Scientist: The target is a DUF1884 domain-containing protein from Thermococcus, or possibly one domain of it: MKNIEELKEVILKAIEELKKDDMNPDIMLAGPGFIEHARELLPSLGLKIYRIDELGYDAVIADSNYLSQIKKASRRISVEPFLEEERVWKELEKLDV

The starting minibinder is: SEEIIEKVAEMLVEWLAEGSPIPMSPAERKRLQESLKESLSPEVEEILKDMSEEEIERFLEELEEQ

Predicted structure:
């Protein structure tokens, strides 16, 4: 699906940016909504996935060796932009009749 | 140790709550803290097992400075 490829690019970009900052991302803290929509991508990432209900549609990719400096060692991402785009598209389709 | 894990989770709660567009209630913060403790306990234990007391003190200082 087109949105899944864009989500993969967002995830991989976050990982790449952390590596450019000399981090080695090895964990992802992910809400259930993020996991649901990113499920088929998660096994290939090589990250330990921790479900955190309070994150909802968001995830945080981080280097666990730098938890004392997590603001520098992590990136927060979300699937909400893709869900909002899909919702708008479905509303426009209703008007096409 | 459990005390260090608790402190890590507490600081992460503060950081994640700052990133939220809607303020988190005390109950939501407590639930998040418990979730983080449970999920990250093995990771924190792994980091700490090879640390000296001096390294642990530095880790805690860095955590507090965020």
């Amino acid at each position: 699906m087109k949105n899944i490829e864009e989500l993969k690019e967002v995830i991989l970009k976050a990982i790449e940016e952390l590596k450019k900052d000399d981090m080695n991302p090895d964990i992802m803290l992910a809400g259930p909504g993020f996991i649901e929509h990113a499920r088929e991508l998660l096994p290939s990432l090589g990250l330990k996935i921790y479900r955190i209900d309070e994150l909802g549609y968001d995830a945080v990719i981080a280097d666990s060796n730098y938890l004392s400096q997590i603001k520098k060692a992590s990136r927060r991402i979300s699937v909400e932009p893709f869900l909002e785009e899909e919702r708008v598209w479905k509303e426009l389709e209703k008007l096409d009749v | 140790s459990e005390e260090i894990i608790e402190k890590v989770a507490e600081m992460l709660v503060e950081w994640l709550a700052e990133g939220s567009p809607i303020p988190m209630s005390p109950a939501e913060r407590k639930r998040l803290q418990e979730s983080l403790k449970e999920s990250l306990s093995p990771e924190v234990e792994e980091i700490l097992k090879d640390m000296s007391e001096e390294e642990i003190e530095r880790f805690l200082e860095e955590l507090e400075e965020q």

Where do they meet?

Colleague: The binder's first helix lies against target L55, V60, I70, K71 and S74. Its second runs past target E54, I52 and Y50 toward S64 and N65, and its third helix and tail meet the loop carrying S68 and Q69. All structures and outcomes here are computed from models, not measured.

Scientist: Is the E43K variant, in the binder's second helix, predicted to improve on the starting design?

Colleague: No, it is roughly equal, so the start stays. E43 forms a salt bridge with target K48 and hydrogen bonds with Y50 and S64, though it sits near the like-charged D26. Lysine gives up those bonds and, in a different pose, rests against target Y50 and I52 and hydrogen bonds to the R51 backbone. The new arrangement may offset the loss.

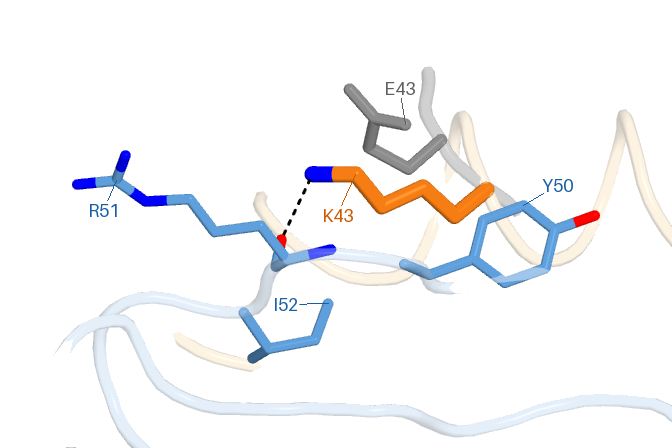
E43K near target Y50, R51 and I52, with the old binder overlaid on the new pose, the old side chain gray, the new one orange and target residues blue. Each close-up shows one of several predicted models, with close polar atoms joined by dashes; a bond that most other predictions lack is treated as absent in the text.

Scientist: Does E43S improve predicted binding, or is it a liability?

Colleague: It's a liability. The model cannot place this variant reliably, so its contacts are unknown. Serine is short and uncharged, and plausibly loses glutamate's bonds without reaching other partners.

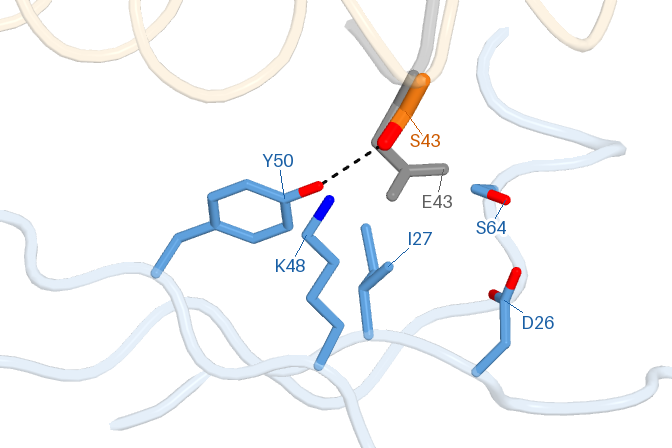
E43S with target D26, I27, K48, Y50 and S64.

Scientist: Would F59Y, in the third helix, be expected to bind less well than the starting design?

Colleague: Yes, less well. F59 rests against target S68, and with tyrosine there is no dependable pose. The added hydroxyl may be hard to accommodate, but no contacts are available to confirm that.

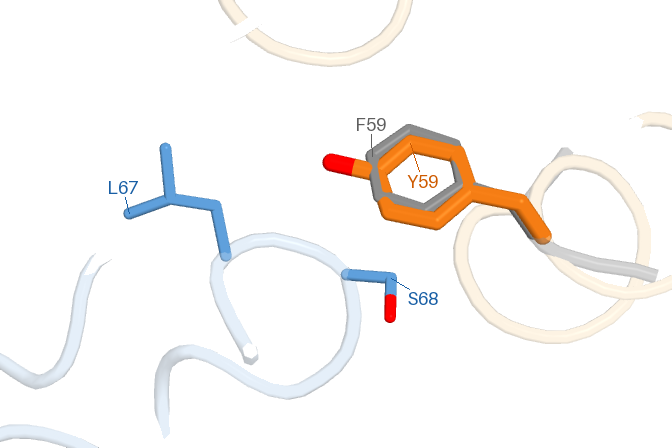
F59Y with target L67 and S68.

Scientist: Is L12M, in the first helix, a predicted improvement?

Colleague: Yes, and it becomes the best design so far. Leucine touches target I70, while methionine touches both I70 and L29. Its longer, flexible, nonpolar chain seems suited to spanning these hydrophobic residues. Elsewhere, binder L16 gains contact with target R76, and binder I47 leaves S64.

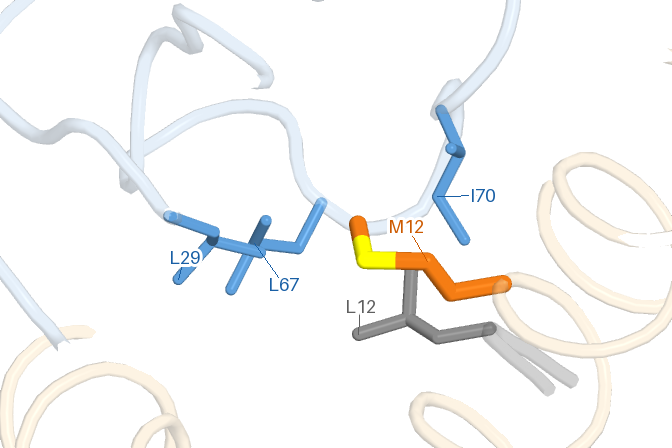
L12M with target L29, L67 and I70.

Scientist: In the same helix, does E18I help or hurt predicted binding?

Colleague: It hurts. In the best design so far, E18 only grazes target K71, and isoleucine finds no consistent partner. The negative charge may still be useful near that lysine. Binder W15 also loses its packing against V60 and S74, despite gaining a hydrogen bond to S74, and L16 leaves target L55.

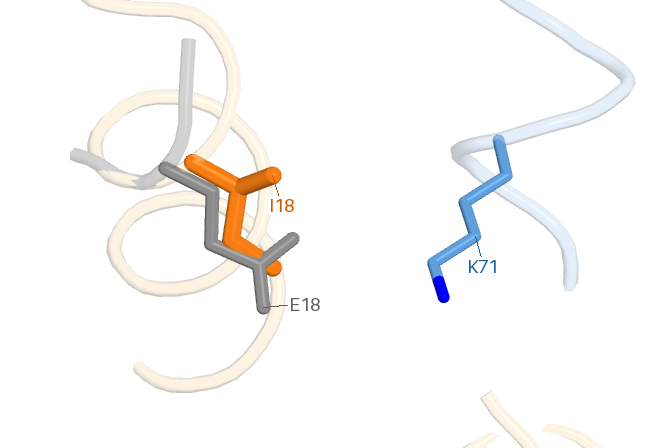
E18I with target K71.

Scientist: Would L32T, in the second helix, be expected to bind less well?

Colleague: Yes, far less well. Both side chains touch target E54, so that contact doesn't explain it. Elsewhere, binder M12 loses target L29 and L16 loses R76, although E18 gains a salt bridge with K71. Threonine is smaller, more polar and less favorable in helices, so it may support the binder's shape poorly.

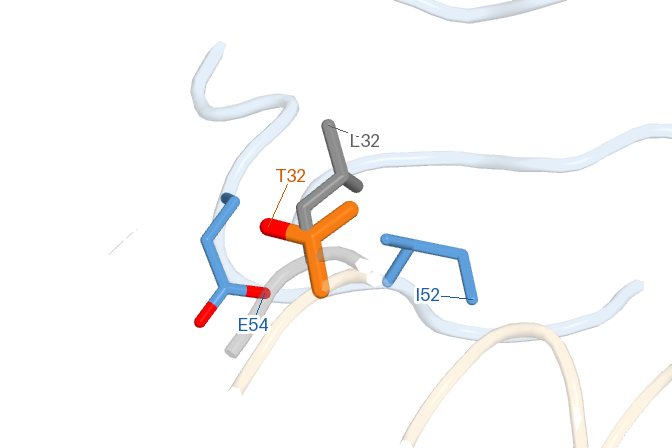
L32T with target I52 and E54.

Scientist: Is E43F predicted to beat the best design so far?

Colleague: No, it's a step backward. The ring lies against target I27, L29, Y50 and L67, but cannot make glutamate's salt bridge or hydrogen bonds. Binder M12 also loses target I70, and W15 loses K71. The new hydrophobic contact apparently doesn't repay those losses.

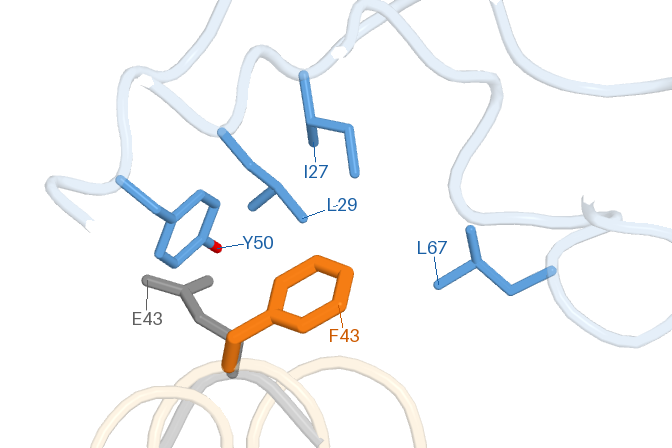
E43F near target I27, L29, Y50 and L67, with the old binder overlaid on the new pose.

Scientist: Is I47V, further along the second helix, a predicted gain or a liability?

Colleague: It's a gain, and it joins M12 in the best design so far. Valine touches target N65 just as isoleucine does. The changes lie elsewhere: binder L40 reaches target L29, W15 trades K71 for R75, and L16 leaves L55. Trimming one carbon may let the binder settle more comfortably.

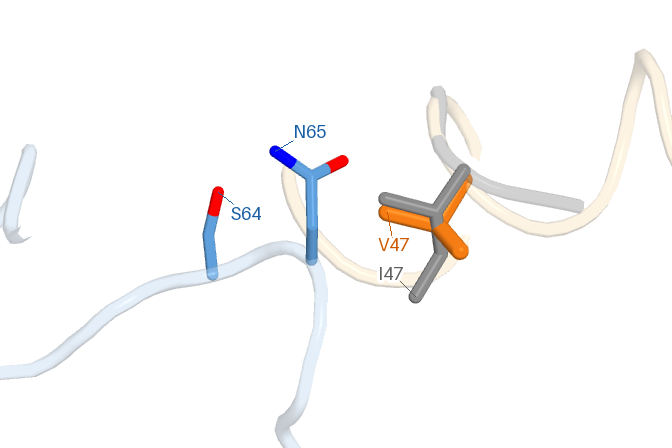
I47V with target S64 and N65.

Scientist: With V47 in place, would E43F be expected to bind less well than the best design so far?

Colleague: Yes, far less well. Phenylalanine again meets target I27, L29, Y50 and L67 at the expense of the bonds to K48, Y50 and S64. The pose shifts, with binder M12 moving from target I70 to L55 and W15 leaving R75. Fitting the ring seems to displace the first helix.

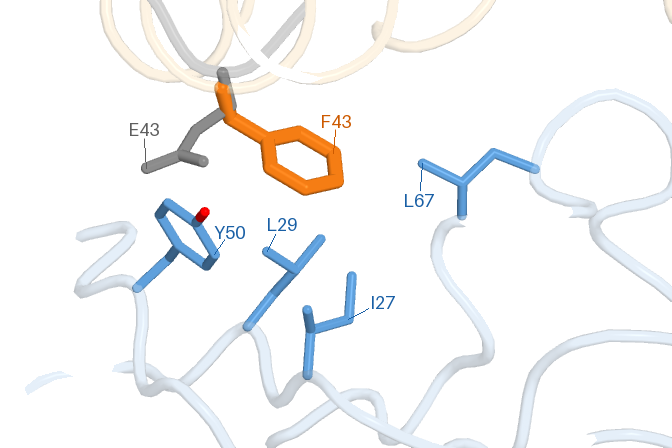
E43F in the V47 design near target I27, L29, Y50 and L67, with the old binder overlaid on the new pose.

Scientist: Is Q66N, at the binder's tail, a predicted improvement?

Colleague: No, a step backward. Glutamine hydrogen bonds to the backbone of target S68 and lies along Q69, whereas asparagine merely brushes I70. It has the same amide on a chain one carbon shorter, which suggests that reach matters here.

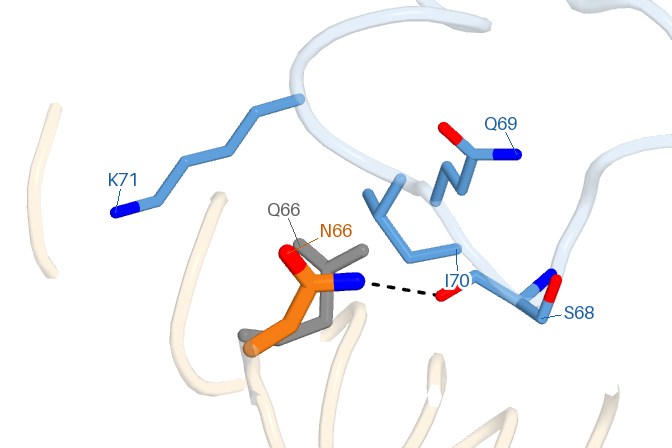
Q66N with target S68, Q69, I70 and K71.

Scientist: Does returning to leucine with M12L help or hurt predicted binding?

Colleague: It hurts a great deal. Leucine keeps target I70 but loses L29, and binder E43 loses contact with target I27. New contacts from binder W15, L16 and L36 evidently don't compensate. This agrees with the earlier L12M replacement and points to the value of reaching L29.

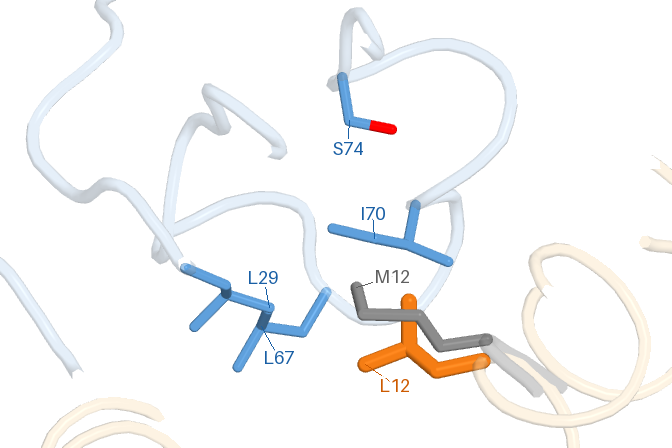
M12L with target L29, L67, I70 and S74.

Scientist: Would F59R be expected to bind less well than the best design so far?

Colleague: Yes, far less well. Replacing the ring beside target S68 with a flexible, charged chain leaves the binder's placement uncertain. Taken with F59Y, this suggests a preference for a nonpolar side chain, whether for the interface or for the binder's own fold.

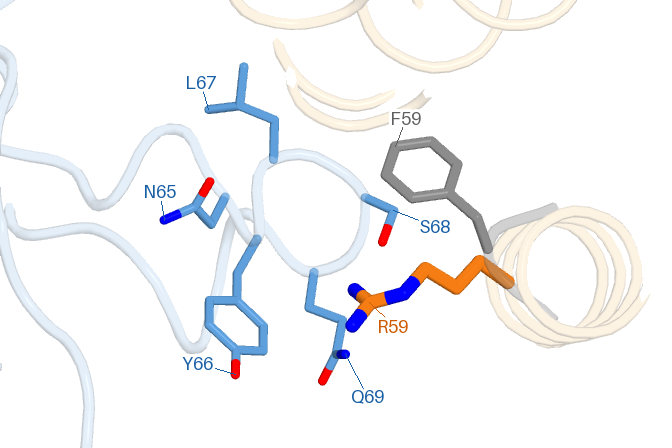
F59R with target N65, Y66, L67, S68 and Q69.

Scientist: Is the V47L variant predicted to be an improvement?

Colleague: No, a step backward. Leucine keeps target N65 and adds L67, but binder W15 loses R75 and E62 loses its packing against S68. Since valine also outperforms isoleucine, a compact side chain seems to suit this spot, even if a larger one touches more.

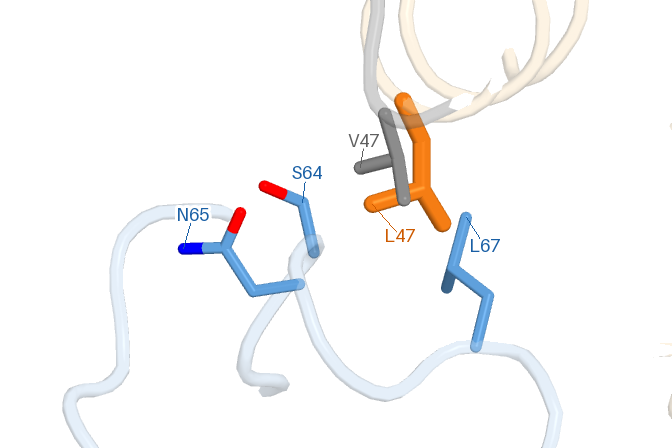
V47L with target S64, N65 and L67.

Scientist: Does E28F, in the second helix, improve predicted binding, or is it a liability?

Colleague: It improves it, and joins M12 and V47 in the best design so far. E28 has no lasting contact with the target, while phenylalanine lies against target E54. The ring may cover that residue's carbon chain, and removing a nearby negative charge may also help. Binder W15 regains target K71, E18 forms a salt bridge with it, and L36 regains I52.

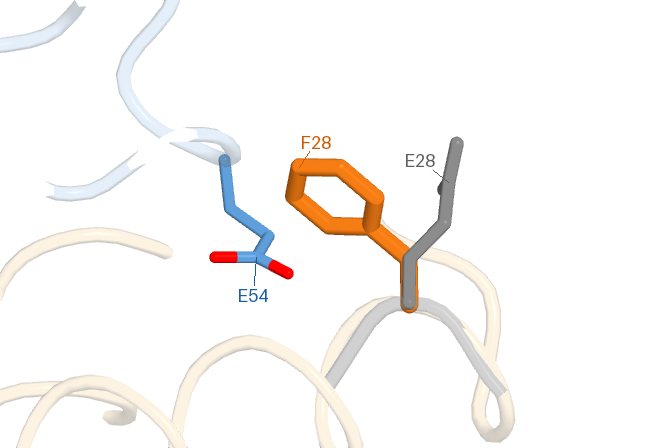
E28F with target E54.

Scientist: Would L36Y, in the same helix, be expected to bind less well?

Colleague: Yes, far less well. Leucine makes a hydrophobic contact with target I52, and the tyrosine variant has no trustworthy pose. A bulky ring with a polar tip may not fit there, though that remains a guess.

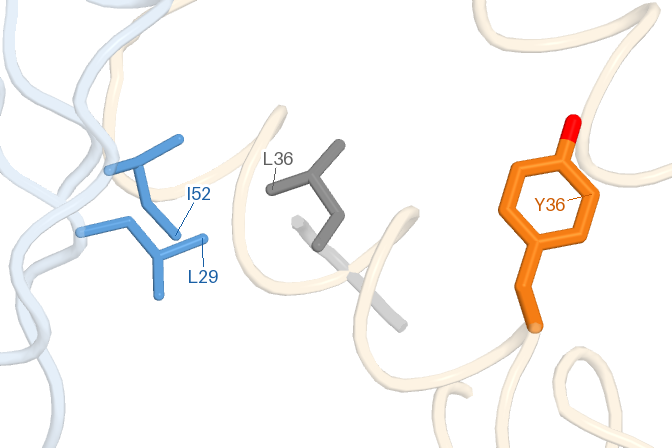
L36Y near target L29 and I52, with the variant overlaid on the earlier design's pose.

Scientist: E43D keeps the negative charge. Is it a predicted improvement?

Colleague: No, a step backward. Aspartate keeps the hydrogen bond to target Y50 and still touches S64, but loses the K48 salt bridge, the S64 hydrogen bond and the I27 contact. It appears too short to reach all of glutamate's partners.

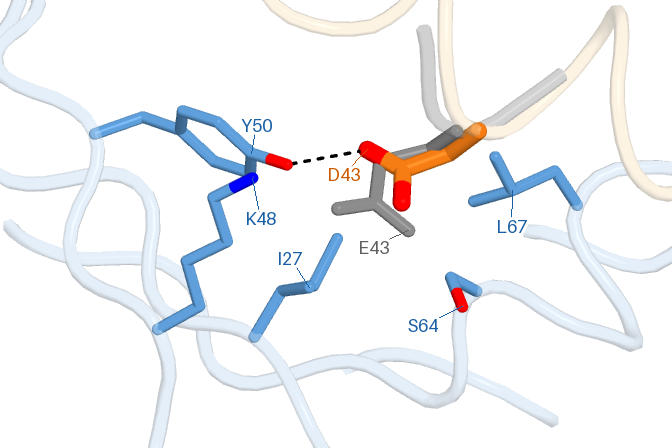
E43D with target I27, K48, Y50, S64 and L67.

Scientist: Is E43A a predicted gain or a liability?

Colleague: A liability. Alanine makes only glancing contact with target Y50 and S64, and binder S35 loses I52. Removing the charge beside target D26, even with a few contacts gained elsewhere, seems not to make up for glutamate's bonds.

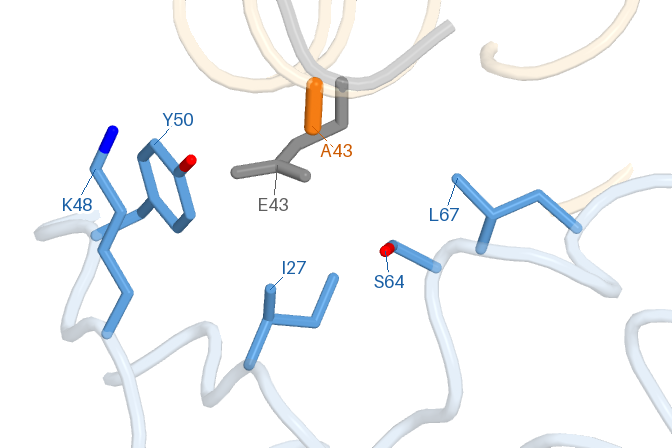
E43A with target I27, K48, Y50, S64 and L67.

Scientist: Which design is best overall?

Colleague: The one carrying L12M, E28F and I47V, which is predicted to bind far better than the start and has a confidently modelled interface. Its sequence is: SEEIIEKVAEMMVEWLAEGSPIPMSPAFRKRLQESLKESLSPEVEEVLKDMSEEEIERFLEELEEQ

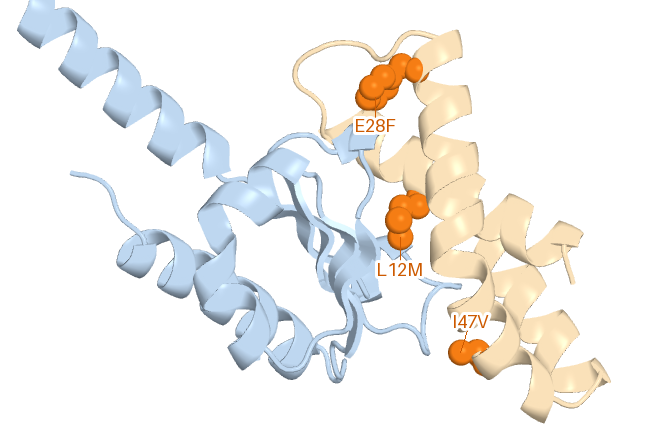
The whole final complex, with the target pale blue, the binder pale orange and the side chains that differ from the start as orange spheres.

Scientist: So what does this target want from a binder?

Colleague: In the first helix, the predictions favor a long, flexible, nonpolar residue at 12 that spans target L29 and I70, and glutamate at 18 near K71. Binder W15 lies against target V60, I70, K71 and S74 through R76, with L16 also meeting R76, though neither binder residue is varied here.

In the second helix, they favor phenylalanine at 28 and leucine at 32 against target E54, leucine at 36 against I52, and compact valine at 47 beside N65. Position 43 seems to want a long side chain with a charged tip. Glutamate ties together target K48, Y50 and S64, and only lysine, in another pose, roughly matches it. Along the target's S68 loop, they favor phenylalanine at binder position 59 and glutamine at 66, long enough to reach the backbone.

They argue against shortening the side chains at 43 or 66, swapping the charge at 18 or 43 for hydrophobic bulk, adding polarity at 32, 36 or 59, and enlarging 47. An added contact is not enough in itself, since the rest of the binder has to stay well seated.